# Substitutions in a nanobody against an E. coli type III secretion system protein

The target was a type III secretion system protein from Escherichia coli, possibly a single domain of it, and the binder was a nanobody.

Target sequence: MKYISLLLFILLLCGCKQQELLNHLDQQQANDVLAVLQRHNINAEKKDQGKTGFSIYVEPTDFASAVDWLKIYNLPGKPDIQISQMFPDPTHVIWTQA

Starting nanobody: QVQLVESGGGLVRTGGSLRLSCAASGSISRLDIVKWYRQAPGLQREWIATILEDDFVLYASSVEGRFTGSRENEETVYLYLNNLEPEDTAVYYCEVIRETTKASYWGQGTQVTVSS

Predicted complex (target, then binder):
């Protein structure tokens, strides 16, 4: 009994892995994405990747909801080929640019 | 039941300005997320702005710096179109998305025509 409780606790510690949602963001794009996700109760982390810009990570269970909200807000606002590759079901996307 | 009314379109000369409005009537008590689009003849509909709050407005690159979105109140949002060019000629649409349901509602559009 006591070892079962310890084993369950250890399993809980090993199970957390965030999924990359977006990459190659500038500071403003990353902050806007975080603001939208936080408004909709999605925990997200911004990571500075140096010369490649910022990345946003979410829990795997929040990934689909995060994508839906970002589409609603038209974020990050510019085409990103790597965003299409990160989505589970890539679609043909028509990008709007000035 | 749910009605959005765009208004403020018209004919204006190059360099001119217009104020578009998106106003709710009927069962919509609040404009949560307001998006503006435009569609020029023969082209696909283009997203141009998303207005959530006065201090949280997103713009497409094509209009940034010339167009300004603002919320008048929970039932009315404005889009100020400045330094208009003939290329801005289009039907302008607002779309409202309810945060709770993600339901989308569209207006009928308002024509903006910019003459040289």
């Amino acid at each position: 009994m006591k070892y079962i409780s310890l084993l369950l606790f250890i399993l809980l510690l090993c199970g957390c892995k965030q999924q990359e949602l977006l990459n190659h963001l500038d500071q403003q794009q990353a902050n806007d994405v975080l603001a939208v996700l936080q408004r909709h109760n999605i925990n997200a982390e911004k990571k500075d990747q140096g010369k490649t810009g910022f990345s946003i990570y979410v829990e795997p269970t929040d990934f689909a909801s995060a994508v839906d909200w970002l589409k609603i807000y038209n974020l990050p606002g510019k085409p990103d080929i790597q965003i299409s590759q990160m989505f589970p079901d890539p679609t043909h996307v028509i990008w709007t640019q000035a | 039941q749910v009605q959005l009314v765009e208004s403020g379109g018209g004919l204006v000369r190059t360099g001119g300005s217009l104020r578009l409005s998106c106003a709710a009537s009927g069962s919509i008590s609040r404009l949560d997320i307001v998006k503006w689009y435009r569609q020029a003849p023969g082209l696909q509909r283009e997203w141009i702005a998303t207005i959530l709050e006065d201090d949280f407005v997103l713009y497409a690159s094509s209009v940034e710096g010339r167009f300004t979105g603002s919320r008048e109140n929970e039932e009315t949002v404005y889009l100020y179109l400045n330094n208009l060019e003939p290329e801005d000629t289009a039907v302008y649409y607002c779309e409202v998305i309810r945060e709770t349901t993600k339901a989308s509602y569209w207006g009928q559009g308002t024509q903006v025509t910019v003459s040289s």

Residues are numbered sequentially along each chain, not by an antibody scheme. All structures and outcomes here were predicted computationally, and none was tested in the laboratory.

The starting nanobody sat on a largely helical surface. In CDR1, Ile33 lay against the target's Ile72 and Tyr73, while Lys35 hydrogen-bonded to the target's Ile72 backbone and Asn74. Framework Trp47 also bonded to that asparagine. In CDR2, Thr50, Leu52, Phe56 and Leu58 surrounded the target's Tyr73, and Glu53 formed a salt bridge with its Arg39. In CDR3, Ile97 touched the target's Ile72, while Glu99 and Lys102 paired with its Arg39 and Asp68, respectively.

Each mutant was built on and compared with the best design so far, called the reference.

## K35N

In silico, the K35N mutant's affinity fell far below that of the reference. Lys35 had hydrogen-bonded to the target's Ile72 backbone and Asn74, whereas the mutant could not be placed reliably. Asparagine can also donate hydrogen bonds, but it is shorter and uncharged, and probably could not replace lysine here.

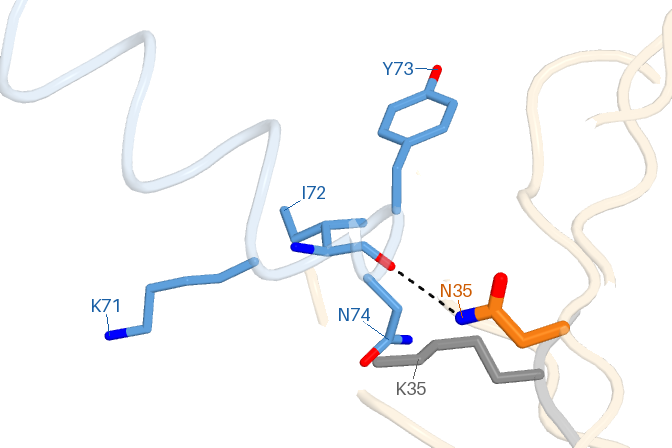
K35N near target Lys71, Ile72, Tyr73 and Asn74, with the old side chain gray, the new one orange and target residues blue. Dashes in these pictures mark polar contacts in a single prediction; the text counts only contacts that most of the models share.

## E99L and K102Y

The predicted interaction suffered with E99L and K102Y. These CDR3 substitutions removed the charges that had paired with the target's Arg39 and Asp68, and no dependable pose emerged. Losing the salt bridges was a plausible cause, although neither substitution could be blamed individually.

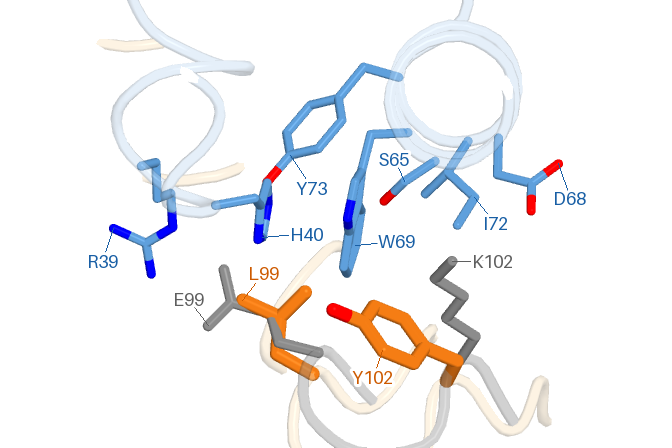
E99L and K102Y overlaid on the reference pose, near target Arg39, His40, Asp68 and Trp69.

## I33E, T50I and L58H

With I33E, T50I and L58H, binding probably deteriorated sharply. All three original residues had touched the target's Tyr73, and the mutant's placement was uncertain. Glutamate and histidine brought polarity into a largely hydrophobic contact, which may have been costly, but the effects were not separated.

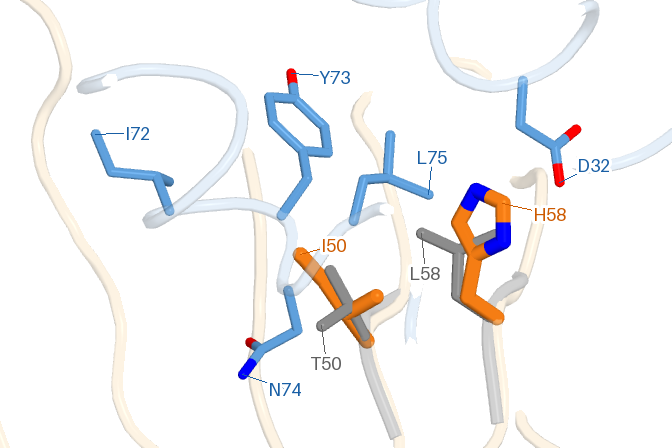
T50I and L58H overlaid on the reference pose, near target Asp32, Tyr73 and Leu75.

## T50L

The T50L mutant showed improved predicted binding and became the reference. Like threonine, leucine at this CDR2 position rested against the target's Tyr73. Its partner was unchanged, so the gain may have come from a larger, fully nonpolar side chain fitting the aromatic ring better.

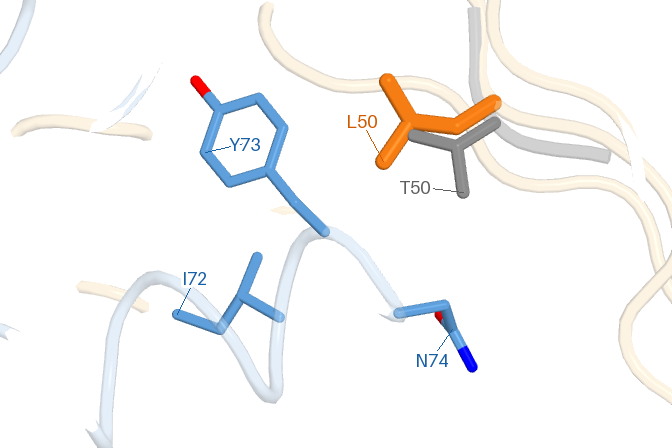
T50L beside target Ile72, Tyr73 and Asn74.

## E53D, F56P and L58I

Together, E53D, F56P and L58I diminished modelled binding. Asp53 lost a faint contact with the target's Arg39, and Pro56 gave up phenylalanine's packing against the target's Ala35, Val36 and Tyr73. As the pose shifted, Ile58 traded the target's Asp32 and Leu75 for its Tyr73 and Met86. Nanobody Asp55 replaced Glu99 as the salt-bridge partner of target Arg39. The new contacts apparently did not repay the losses.

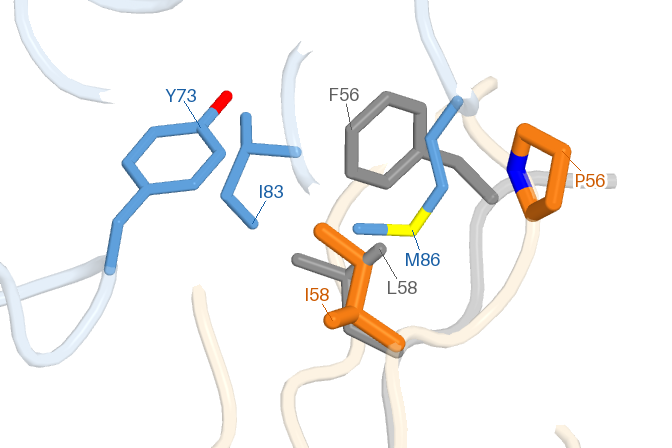
F56P and L58I near target Tyr73, Ile83 and Met86, with the old binder overlaid on the new pose.

## L52I and K102G

Computed affinity declined steeply with L52I and K102G, and no trustworthy pose was found. Leu52 had leaned on the target's Arg39. Lys102 had paired with the target's Asp68 and lain along its Trp69 and Ile72. Deleting that side chain was chemically the more drastic change, though its effect was not isolated.

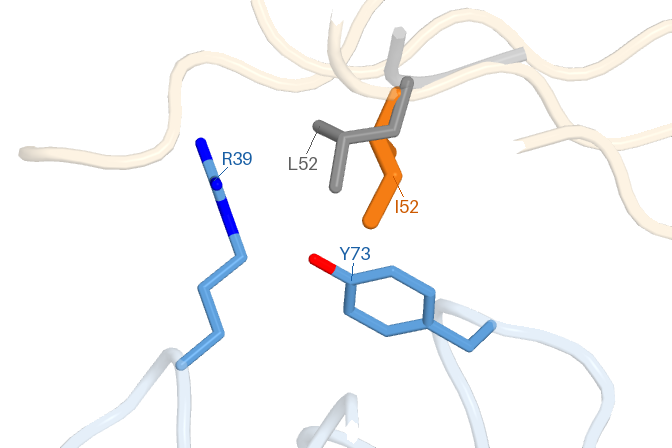
L52I overlaid on the reference pose, near target Arg39 and Tyr73.

## L52A, E53L and L58F

The modelled interaction benefited from L52A, E53L and L58F, and all three were carried forward. In a shifted pose, Phe58 kept leucine's contacts with the target's Asp32 and Leu75 and added its Val36 and Tyr73. Position 52 moved from target Arg39 to Tyr73, while Leu53, like the glutamate before it, only grazed Arg39. Nanobody Asp54 and Phe56 both gained contact with that arginine, Asp54 through a salt bridge. Broader aromatic packing may have helped, but the credit belonged to the set.

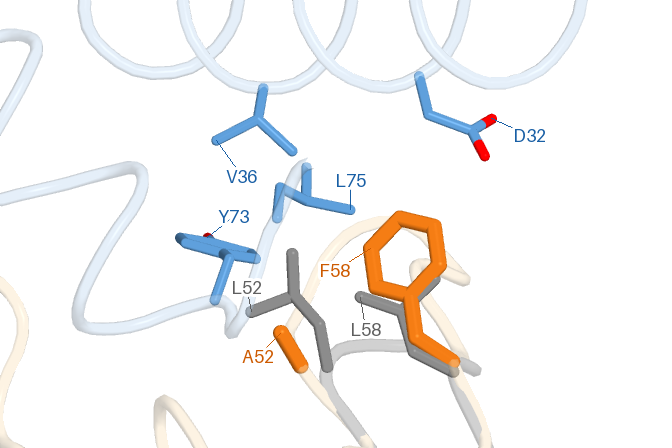
L52A and L58F near target Asp32, Val36, Tyr73 and Leu75, with the old binder overlaid on the new pose.

## L53F

Binding probably weakened greatly with L53F. Phenylalanine pressed against the target's Arg39, which leucine had only brushed, and the pose moved. Nanobody Asp54 lost its salt bridge to that arginine, and Phe56 lost the target's Tyr73. The bulky ring seemed to win its own contact at its neighbors' expense.

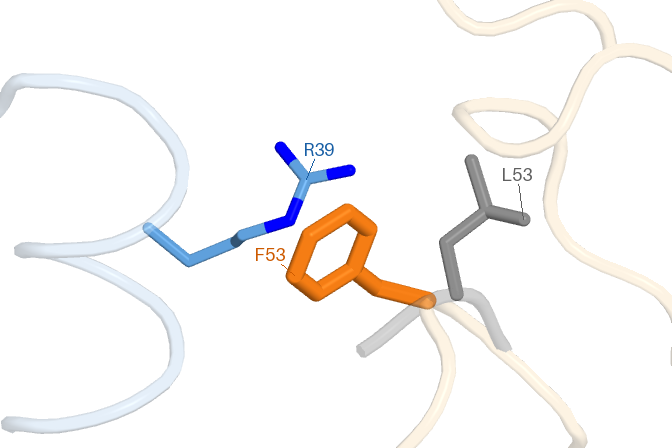
L53F beside target Arg39.

## A52G, L53F and E95L

The mutant combining A52G, L53F and E95L showed greatly reduced predicted binding. Gly52 kept little of alanine's contact with the target's Tyr73, while Phe53 lay against both that tyrosine and target Arg39. Position 95 made no lasting contact before or after. The pose shifted, and nanobody Glu99 lost its salt bridge. As with L53F alone, a ring at position 53 accompanied disrupted pairing with the arginine.

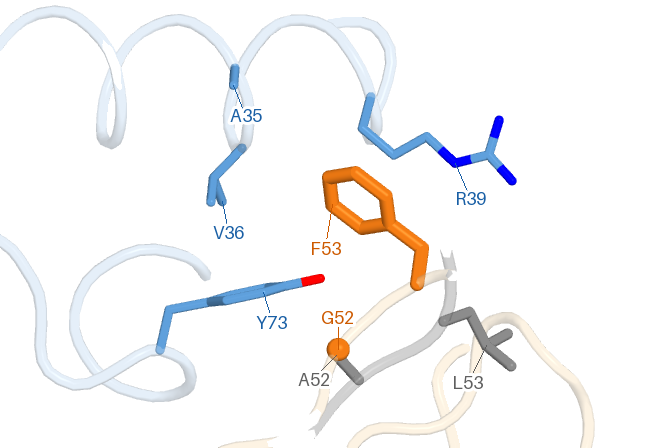
A52G and L53F near target Ala35, Val36, Arg39 and Tyr73.

## F58W

Modelled binding was strongly diminished by F58W. Phe58 had nestled among the target's Asp32, Val36, Tyr73 and Leu75, but tryptophan only skimmed Asp32 and Tyr73. In the altered pose, nanobody Ile33 gained the target's Trp69 while Phe56 lost its Ala35. The indole was probably too large for the space.

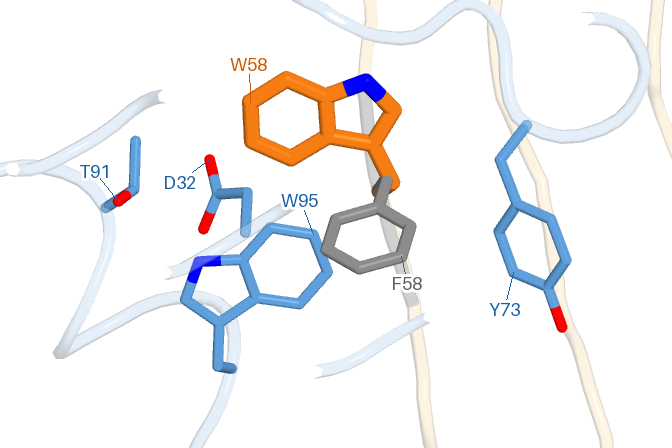
F58W near target Asp32, Tyr73, Thr91 and Trp95, with the old binder overlaid on the new pose.

## D54G and R98L

In silico, affinity improved with D54G and R98L, and this mutant became the reference. Gly54 gave up aspartate's salt bridge and scarcely reached the target's Arg39, while position 98 had no stable target contact in either form. The pose shifted, drawing nanobody Ala52 and Phe58 off the target's Tyr73. The contacts did not explain the gain; glycine may have eased the CDR2 turn, but this was untested.

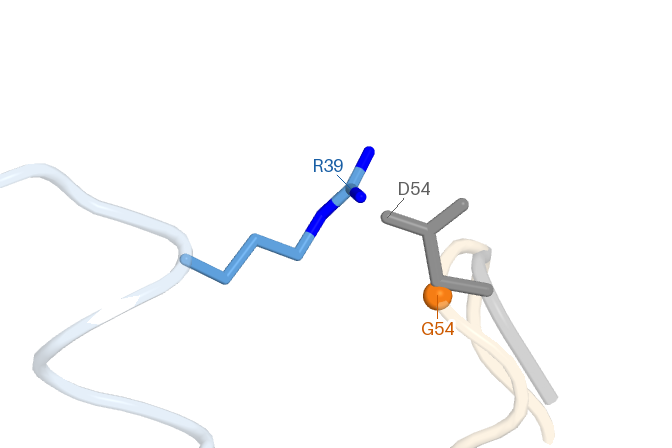
D54G beside target Arg39.

## E99I and K102G

The predicted interaction suffered badly with E99I and K102G, and the mutant had no reliable placement. Isoleucine could not reproduce glutamate's salt bridge to the target's Arg39, and glycine offered no side chain to its Asp68, Trp69 or Ile72. Removing both of these CDR3 charges had again proved unfavorable.

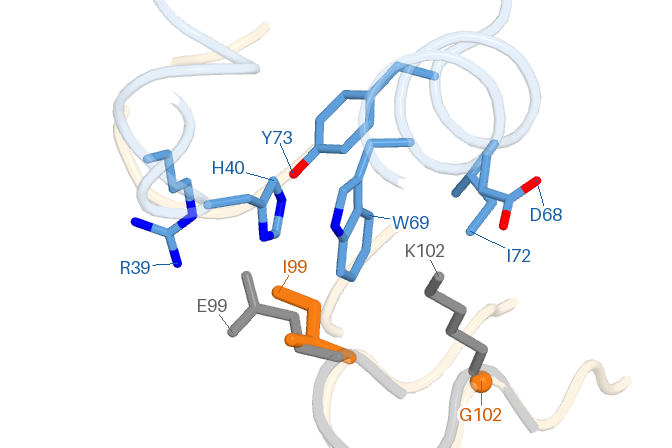
E99I and K102G near target Arg39, His40, Asp68, Trp69 and Ile72.

## K35P and G54Y

With K35P and G54Y, binding probably deteriorated severely, and the pose was left unresolved. Proline could not make lysine's hydrogen bonds to the target's Ile72 and Asn74 and may have distorted the strand. Tyrosine added bulk where glycine had just approached the target's Arg39. Either could have contributed.

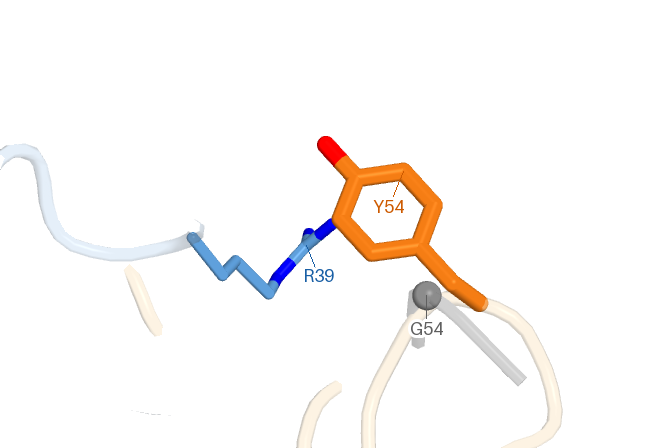
G54Y overlaid on the reference pose, near target Arg39.

## L50T, L53E and K102G

The L50T, L53E and K102G mutant showed much weaker predicted binding. In a shifted pose, Thr50 still lay against the target's Tyr73 and added a hydrogen bond to its backbone, and Glu53 formed a salt bridge with the target's Arg39. Gly102, however, lost all of lysine's steady contacts. The new polar bonds apparently could not offset giving up Lys102 and the previously favorable Leu50.

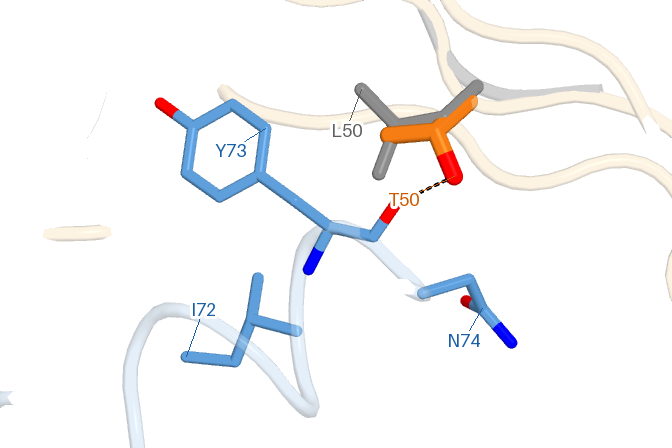
L50T near target Ile72, Tyr73 and Asn74, with the old binder overlaid on the new pose.

## K35I

Computed binding was greatly diminished by K35I, and no convincing pose remained. Isoleucine's side chain could not hydrogen-bond to the target's Ile72 backbone or Asn74. Together with K35N, this suggested that the position needed both length and a hydrogen-bond donor.

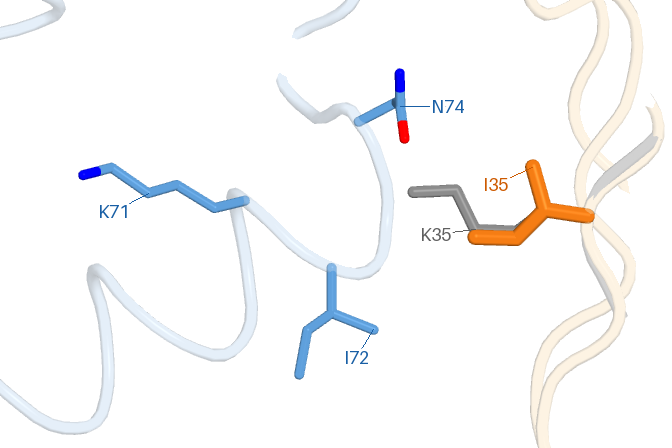
K35I overlaid on the reference pose, near target Lys71, Ile72 and Asn74.

## E99T

In silico, the E99T mutant's affinity dropped far below that of the reference. Glutamate had paired with the target's Arg39 and rested against its His40, whereas threonine touched its Trp69 instead. A new backbone hydrogen bond from nanobody Leu53 to that arginine did not compensate. This single substitution pointed to a need for a long, acidic side chain.

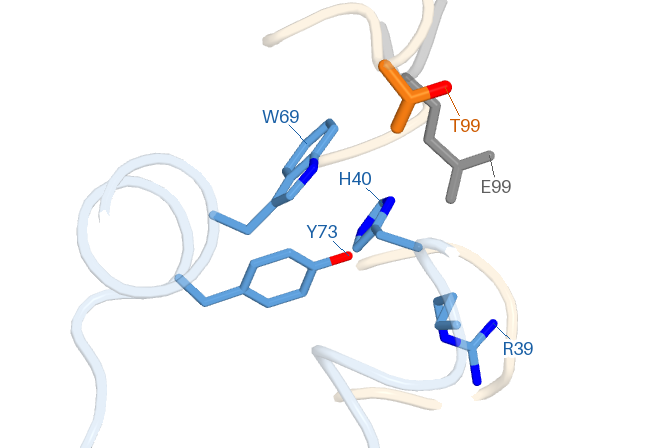
E99T near target Arg39, His40, Trp69 and Tyr73.

## F56L and F58Y

The modelled interaction suffered with F56L and F58Y. Leu56 retained the target's Val36, Arg39 and Tyr73 but lost its Ala35. Tyr58 kept phenylalanine's partners, target Asp32, Val36 and Leu75, and nanobody Ala52 regained the target's Tyr73. Reduced coverage at position 56 or a poorly accommodated hydroxyl at 58 might have explained the decline.

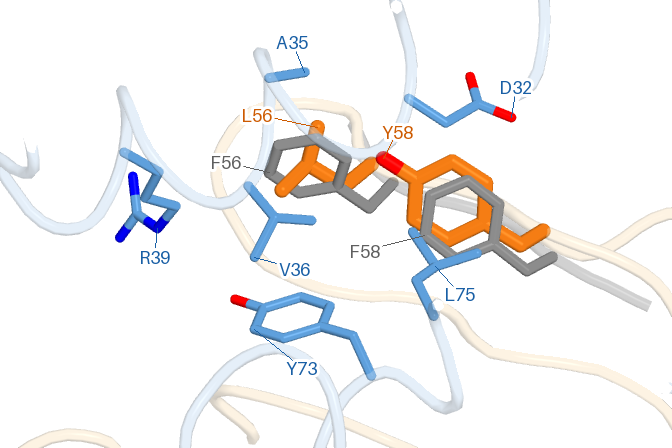
F56L and F58Y near target Asp32, Ala35, Val36, Arg39, Tyr73 and Leu75.

## The final design

The best design overall carried T50L, L52A, E53L, D54G, L58F and R98L. Its predicted binding was far better than that of the starting nanobody, and its interface was modelled with confidence.

Final nanobody: QVQLVESGGGLVRTGGSLRLSCAASGSISRLDIVKWYRQAPGLQREWIALIALGDFVFYASSVEGRFTGSRENEETVYLYLNNLEPEDTAVYYCEVILETTKASYWGQGTQVTVSS

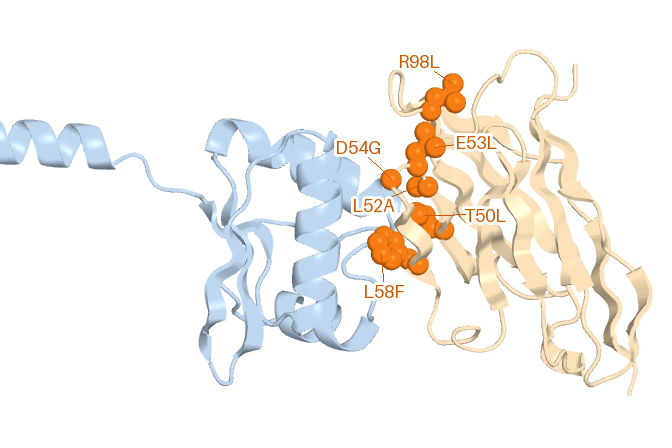
The final complex, with the target pale blue, the binder pale orange and side chains that differ from the start as orange spheres.

## What this target wants from a binder

The predictions favored a hydrophobic center on and around the target's Ile72 and Tyr73, covered by nanobody Ile33, Leu50 and Ile97. Beside it, they favored phenylalanines at 56 and 58, spanning the target's Asp32, Ala35, Val36 and Leu75, with Trp47 against its Asn74.

They also favored long, charged side chains on the binder: Lys35 for the target's Ile72 backbone and Asn74, Glu99 for its Arg39, and Lys102 for its Asp68. Single substitutions supported the first two, whereas Lys102 was only ever changed alongside other residues. Small residues at 52 and 54 and leucines at 53 and 98 were favored only as parts of combinations.

The predictions argued against removing those charged anchors and against extra bulk such as Phe53 or Trp58. A new contact or salt bridge was no guarantee of better predicted binding when established contacts were lost with it.